# Tuning a minibinder against a DUF2249 protein

The target was a DUF2249 domain-containing protein from Sulfuricurvum.

Target sequence: MILLDIREYDHPVPLEMAVNAFKKLSGDEIVHMIHRREPIPLFEIIVKNDGRYLSVMEREDLWHIYFTRSSAVKLEHEHV

Starting binder: NLSRKEREQILEKAVDIFLEGDLKKLEEFLVKNNPEMKKIIERIKAQGVSDETMAFAYLEAFAEELGLI

All structures and binding effects here were computed rather than measured, and may be mistaken.

## Variant 1

The first mutation changed binder glutamate 60 to aspartate. In helix 4, Glu60 had rested against the target's His11 and Leu15. Predicted binding improved greatly over the start, and this variant became the template for further mutations.

Asp60 kept both contacts and the charge, so the shorter side chain may simply have fitted better.

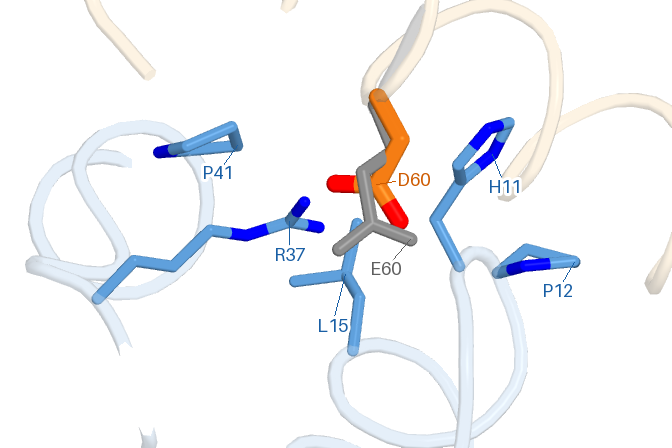
Glutamate 60 to aspartate, with the old side chain in gray, the new in orange, and target residues including His11 and Leu15 in blue. These views use one predicted model apiece and draw its polar contacts as dashes; the description keeps to bonds found in a majority of the models.

## Variant 2

This variant combined glutamate 52 to valine with aspartate 60 to valine. Binder Glu52 had sat near the like-charged target Glu16, and Asp60 against target His11 and Leu15. Compared with the template, predicted affinity was about the same, and neither mutation was kept.

Val52 grazed Glu16, while Val60 added target Pro12 to that position's contacts. Compactness may matter more than charge at position 60, though the mutations could have offset each other.

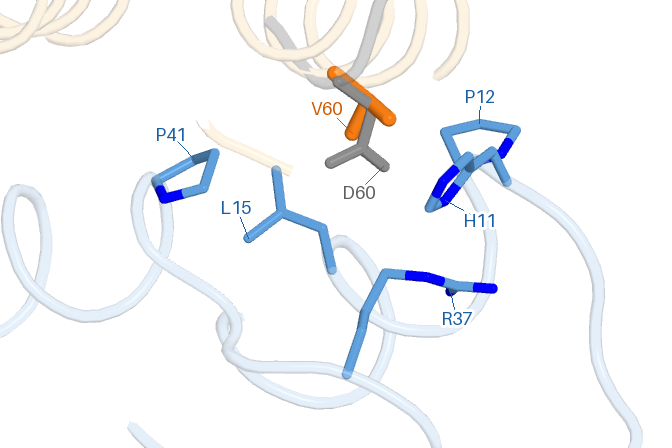
Aspartate 60 to valine, beside target His11, Pro12 and Leu15.

## Variant 3

Leucine 30 to valine altered a helix 2 residue with no lasting target contact. The variant was predicted to be roughly indistinguishable from the template and was set aside.

Val30 also stayed off the target, which probably explains the tolerance.

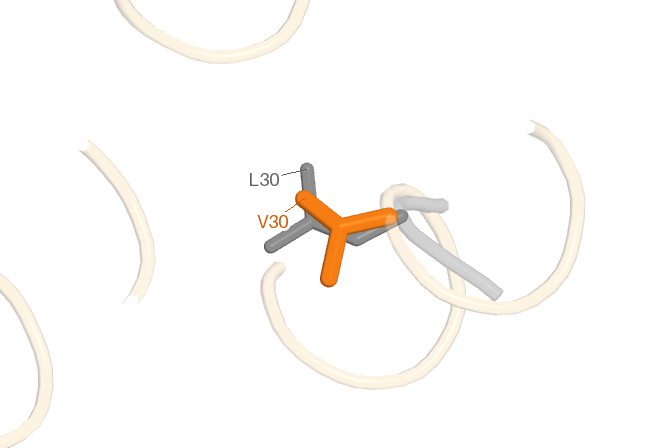
Leucine 30 to valine, with no target residue close enough to draw.

## Variant 4

Leucine 11 to proline replaced a helix 1 residue that lay against target Ile40 and Pro41. The mutation severely impaired modelled binding and was dropped.

Pro11 held neither contact, and binder Glu12 and Asp16 stopped packing against target Lys48. Proline likely distorted the helix as well as removing hydrophobic surface.

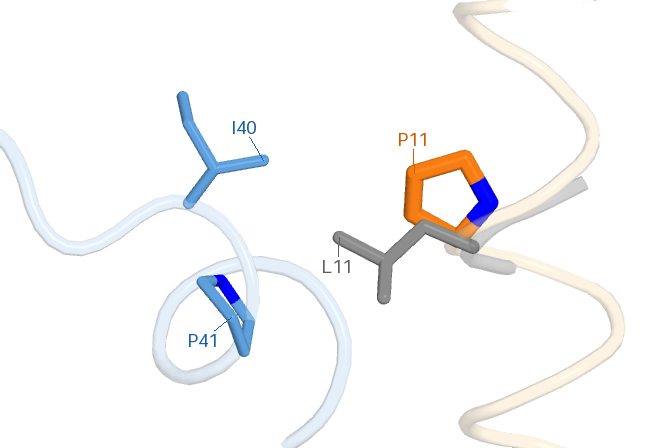
Leucine 11 to proline, facing target Ile40 and Pro41.

## Variant 5

Next came leucine 59 to isoleucine, where the leucine had only brushed target Leu15, Pro41 and Ile45. The predictions placed this binder alongside the template, so Leu59 stayed.

Ile59 sat more firmly against Leu15 and Pro41, but these similar hydrophobic side chains seemed interchangeable.

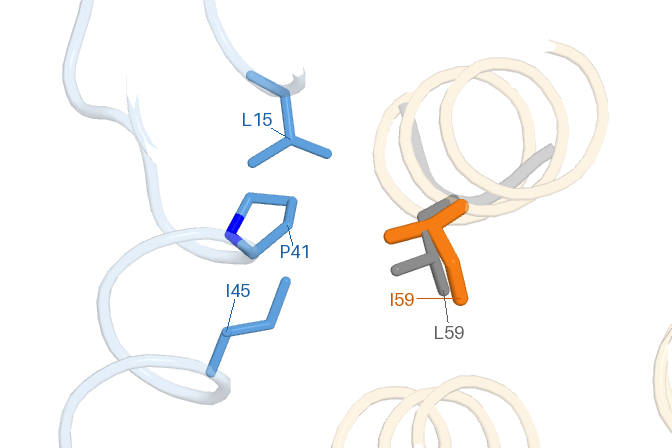
Leucine 59 to isoleucine, near target Leu15, Pro41 and Ile45.

## Variant 6

Phenylalanine 56 to arginine replaced a ring that covered target Leu15, Glu16 and Val19. Predicted binding weakened sharply relative to the template, which kept Phe56.

The variant could not be placed confidently on the target. Arginine's charge probably suited this largely hydrophobic patch poorly, despite the nearby Glu16.

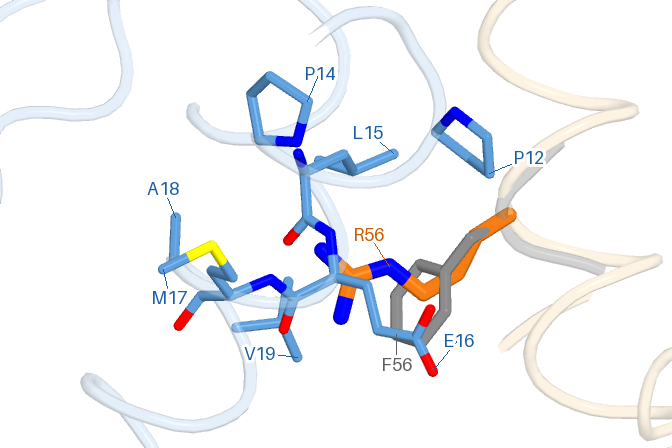
Phenylalanine 56 to arginine, overlaid on the template's pose near target Leu15, Glu16 and Val19.

## Variant 7

Aspartate 60 to phenylalanine changed the residue lying against target His11 and Leu15. Compared with the template, this binder showed a large loss of computed affinity and was discarded.

Phe60 kept His11 but traded Leu15 for target Arg37, and binder Leu11 lost target Ile40. The ring was probably too bulky, consistent with aspartate's advantage over glutamate and the apparent tolerance of valine.

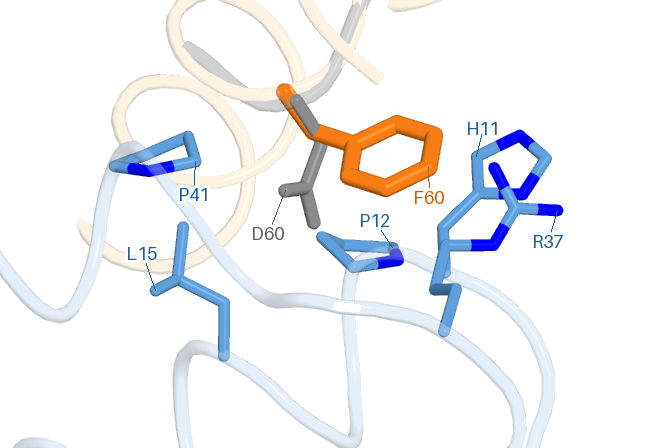
Aspartate 60 to phenylalanine, among target His11, Leu15 and Arg37.

## Variant 8

Alanine 57 to isoleucine changed a residue whose methyl group met target Pro12. The variant was expected to bind far more loosely than the template, so Ala57 remained.

Ile57 still touched Pro12, so the contacts did not explain the drop. There may be little room for a branched side chain.

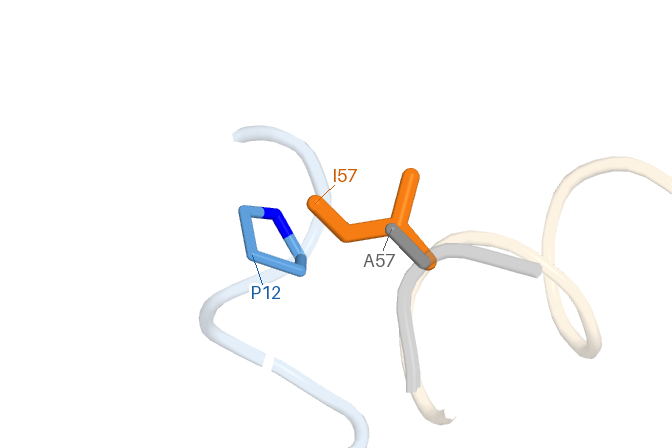
Alanine 57 to isoleucine, against target Pro12.

## Variant 9

Phenylalanine 56 to valine again replaced the ring over target Leu15, Glu16 and Val19. This mutation greatly impaired predicted binding and was not kept.

Val56 reached Leu15 and Glu16 but not Val19. Together with the arginine result, this suggested that the position needs both size and hydrophobicity.

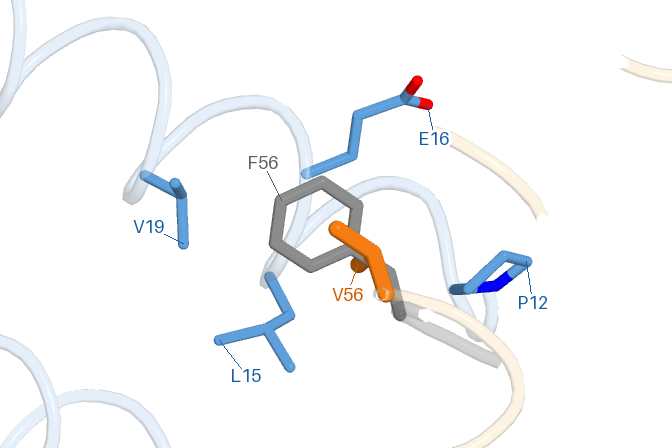
Phenylalanine 56 to valine, beside target Leu15, Glu16 and Val19.

## Variant 10

Leucine 11 to glutamate revisited the side chain resting on target Ile40 and Pro41. The binder was predicted to rank far below the template, and Leu11 stayed.

Glu11 only skimmed those residues. Glutamate is comfortable in helices, so the likely problem was a charge facing a nonpolar surface.

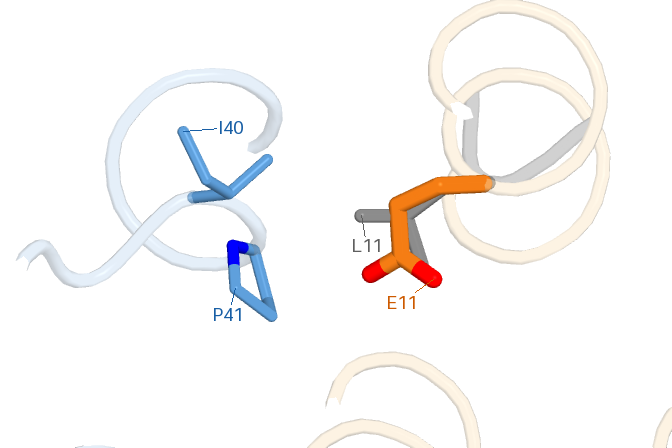
Leucine 11 to glutamate, opposite target Ile40 and Pro41.

## Variant 11

Valine 15 to tyrosine altered a helix 1 residue nestled among target Glu44, Ile45 and Lys48. Modelled binding was much weaker than the template's, and the mutation was dropped.

No reliable bound arrangement emerged. Tyrosine plausibly overfilled the space between the binder and target helices.

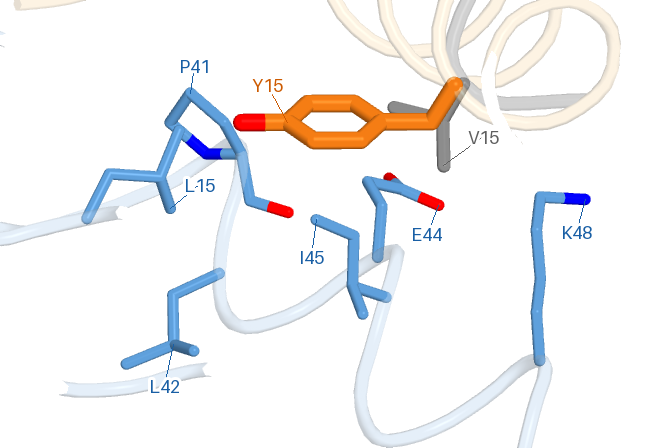
Valine 15 to tyrosine, superimposed on the template's pose by target Glu44, Ile45 and Lys48.

## Variant 12

Glutamate 8 to leucine replaced a residue in glancing contact with target Glu44. Compared with the template, the variant gained predicted affinity, and it became the new template.

Leu8 lightly touched target Ile40, and binder Glu12 no longer packed against Glu44. With so little new contact, relief of repulsion between acidic residues may have contributed.

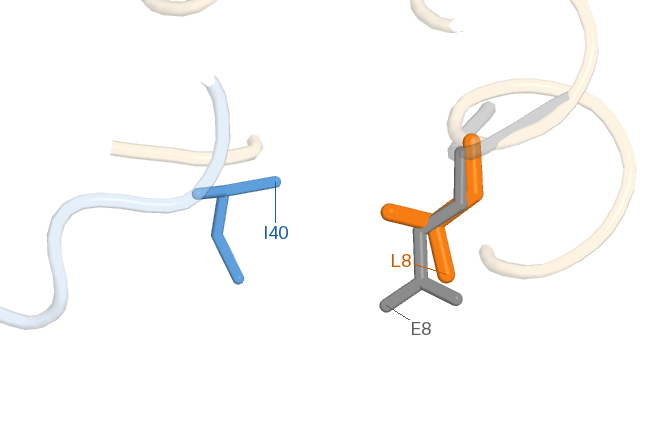
Glutamate 8 to leucine, near target Ile40.

## Variant 13

This variant paired glutamate 12 to serine with isoleucine 69 to glutamine. Binder Glu12 had formed a salt bridge with target Lys48 but sat near the target's negative Glu44, while the terminal Ile69 leaned on target Ile40. Binding was predicted to be tighter than the template's, and both mutations were carried forward.

Ser12 hydrogen-bonded to Glu44 and Lys48. Gln69 met target Pro41 and hydrogen-bonded to target His11, which also gained a bond from binder Glu64. These bonds and reduced repulsion may have outweighed the lost salt bridge between binder Arg4 and target Glu38, but neither mutation could be credited alone.

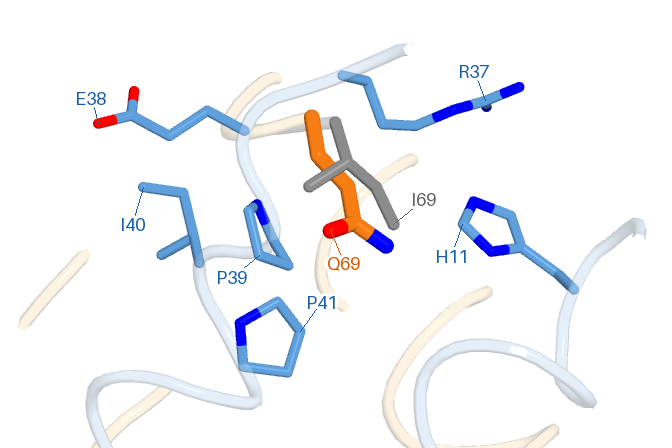
Isoleucine 69 to glutamine, near target His11, Ile40 and Pro41.

## Variant 14

Phenylalanine 18 to glycine came with leucine 19 to tryptophan. The old residues had touched target Ile45 and Lys48, respectively. Together, the mutations strongly impaired computed binding, and both were dropped.

Trp19 spread across target Val19, Lys23, Ile45 and Asn49, while Gly18 made no stable contact. Losing the ring, loosening the helix with glycine or adding tryptophan's bulk could each have been responsible.

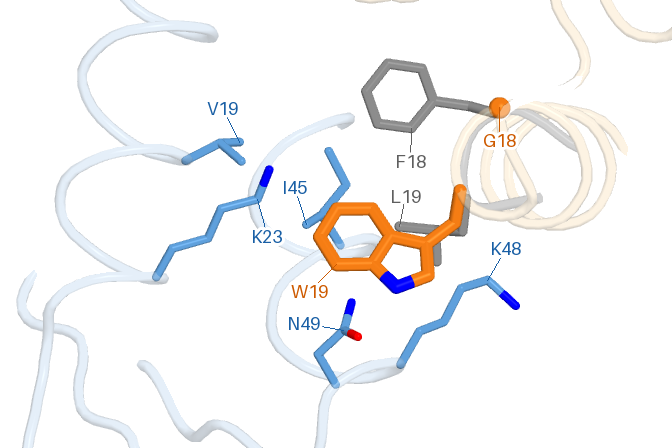
Leucine 19 to tryptophan and phenylalanine 18 to glycine, by target Val19, Ile45 and Lys48.

## Variant 15

Serine 12 to lysine was combined with leucine 68 to tyrosine. Ser12 had hydrogen-bonded to target Glu44 and Lys48, and Leu68 had grazed target Ile40. The predictions put this binder far below the template, which stood unchanged.

Tyr68 settled against Ile40. Lys12 touched Glu44 without serine's hydrogen bonds, and binder Glu64 lost its bond to target His11. The missing bonds or repulsion from Lys48 may have mattered, though the tyrosine could share the blame.

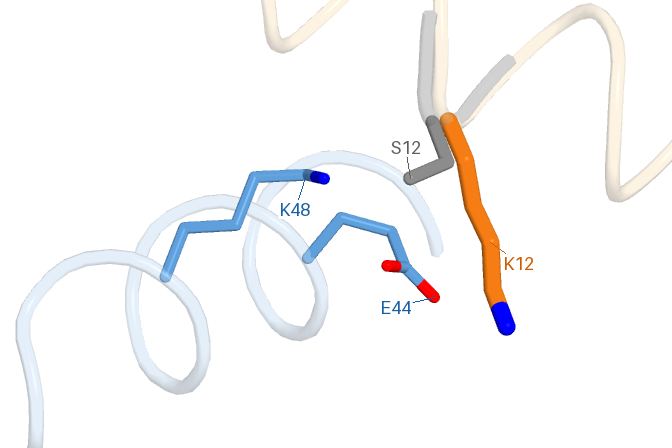
Serine 12 to lysine, beside target Glu44 and Lys48.

## Variant 16

Valine 15 to arginine accompanied aspartate 16 to tryptophan. Val15 had sat among target Glu44, Ile45 and Lys48, and Asp16 had formed a salt bridge with that lysine. Predicted binding weakened greatly relative to the template, and neither mutation was kept.

The complex could not be modelled with confidence. Crowding at position 15 would fit the tyrosine result, although removing aspartate's charge may also have hurt.

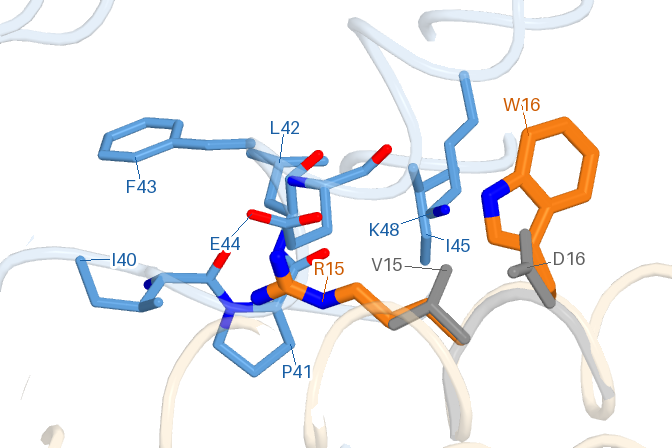
Valine 15 to arginine and aspartate 16 to tryptophan, laid over the template's pose near target Glu44, Ile45 and Lys48.

## Variant 17

Valine 15 to isoleucine and aspartate 16 to asparagine changed the same pair, with its packing on target Glu44, Ile45 and Lys48 and its salt bridge. Compared with the template, the variant lost predicted affinity and was set aside.

Ile15 additionally reached target Pro41, and Asn16 held Lys48 through a hydrogen bond instead. Binder Asp60 gained a salt bridge to target Arg37, while binder Glu64 lost its bond to target His11. Extra bulk at position 15 or the missing charge at 16 could explain the decline.

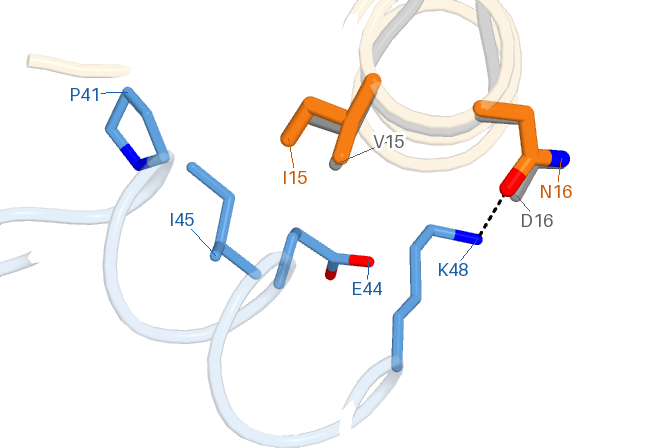
Valine 15 to isoleucine and aspartate 16 to asparagine, facing target Pro41, Glu44, Ile45 and Lys48.

## What this target wants

The best design was variant 13, carrying glutamate 8 to leucine, glutamate 12 to serine, glutamate 60 to aspartate and isoleucine 69 to glutamine. It was predicted to bind far better than the start, with a confidently modelled interface.

Final binder: NLSRKERLQILSKAVDIFLEGDLKKLEEFLVKNNPEMKKIIERIKAQGVSDETMAFAYLDAFAEELGLQ

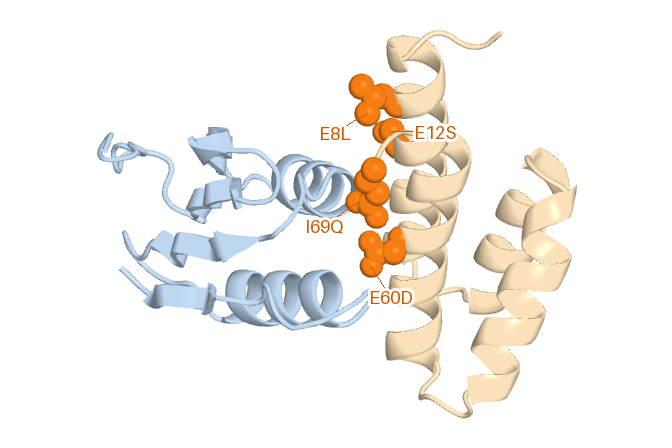
The final complex, with the target in pale blue, the binder in pale orange and the mutated side chains as orange spheres.

The predictions favor closely sized hydrophobic residues on binder helices 1 and 4: leucine at 11 against target Ile40 and Pro41, valine at 15 by target Ile45, phenylalanine at 56 over target Leu15 and Val19, and alanine at 57 against target Pro12. Binder Phe18 and Leu19 also seem worth keeping, though they were only changed together.

Around that core, they favor a compact residue such as aspartate at 60, and leucine over glutamate at 8. Paired mutations lend more tentative support to binder Ser12 by target Glu44 and Lys48, binder Asp16 opposite that lysine, and binder Gln69 by target His11.

They argue against proline or glutamate at 11, bulky residues at 15, 57 and 60, and small or charged residues at 56.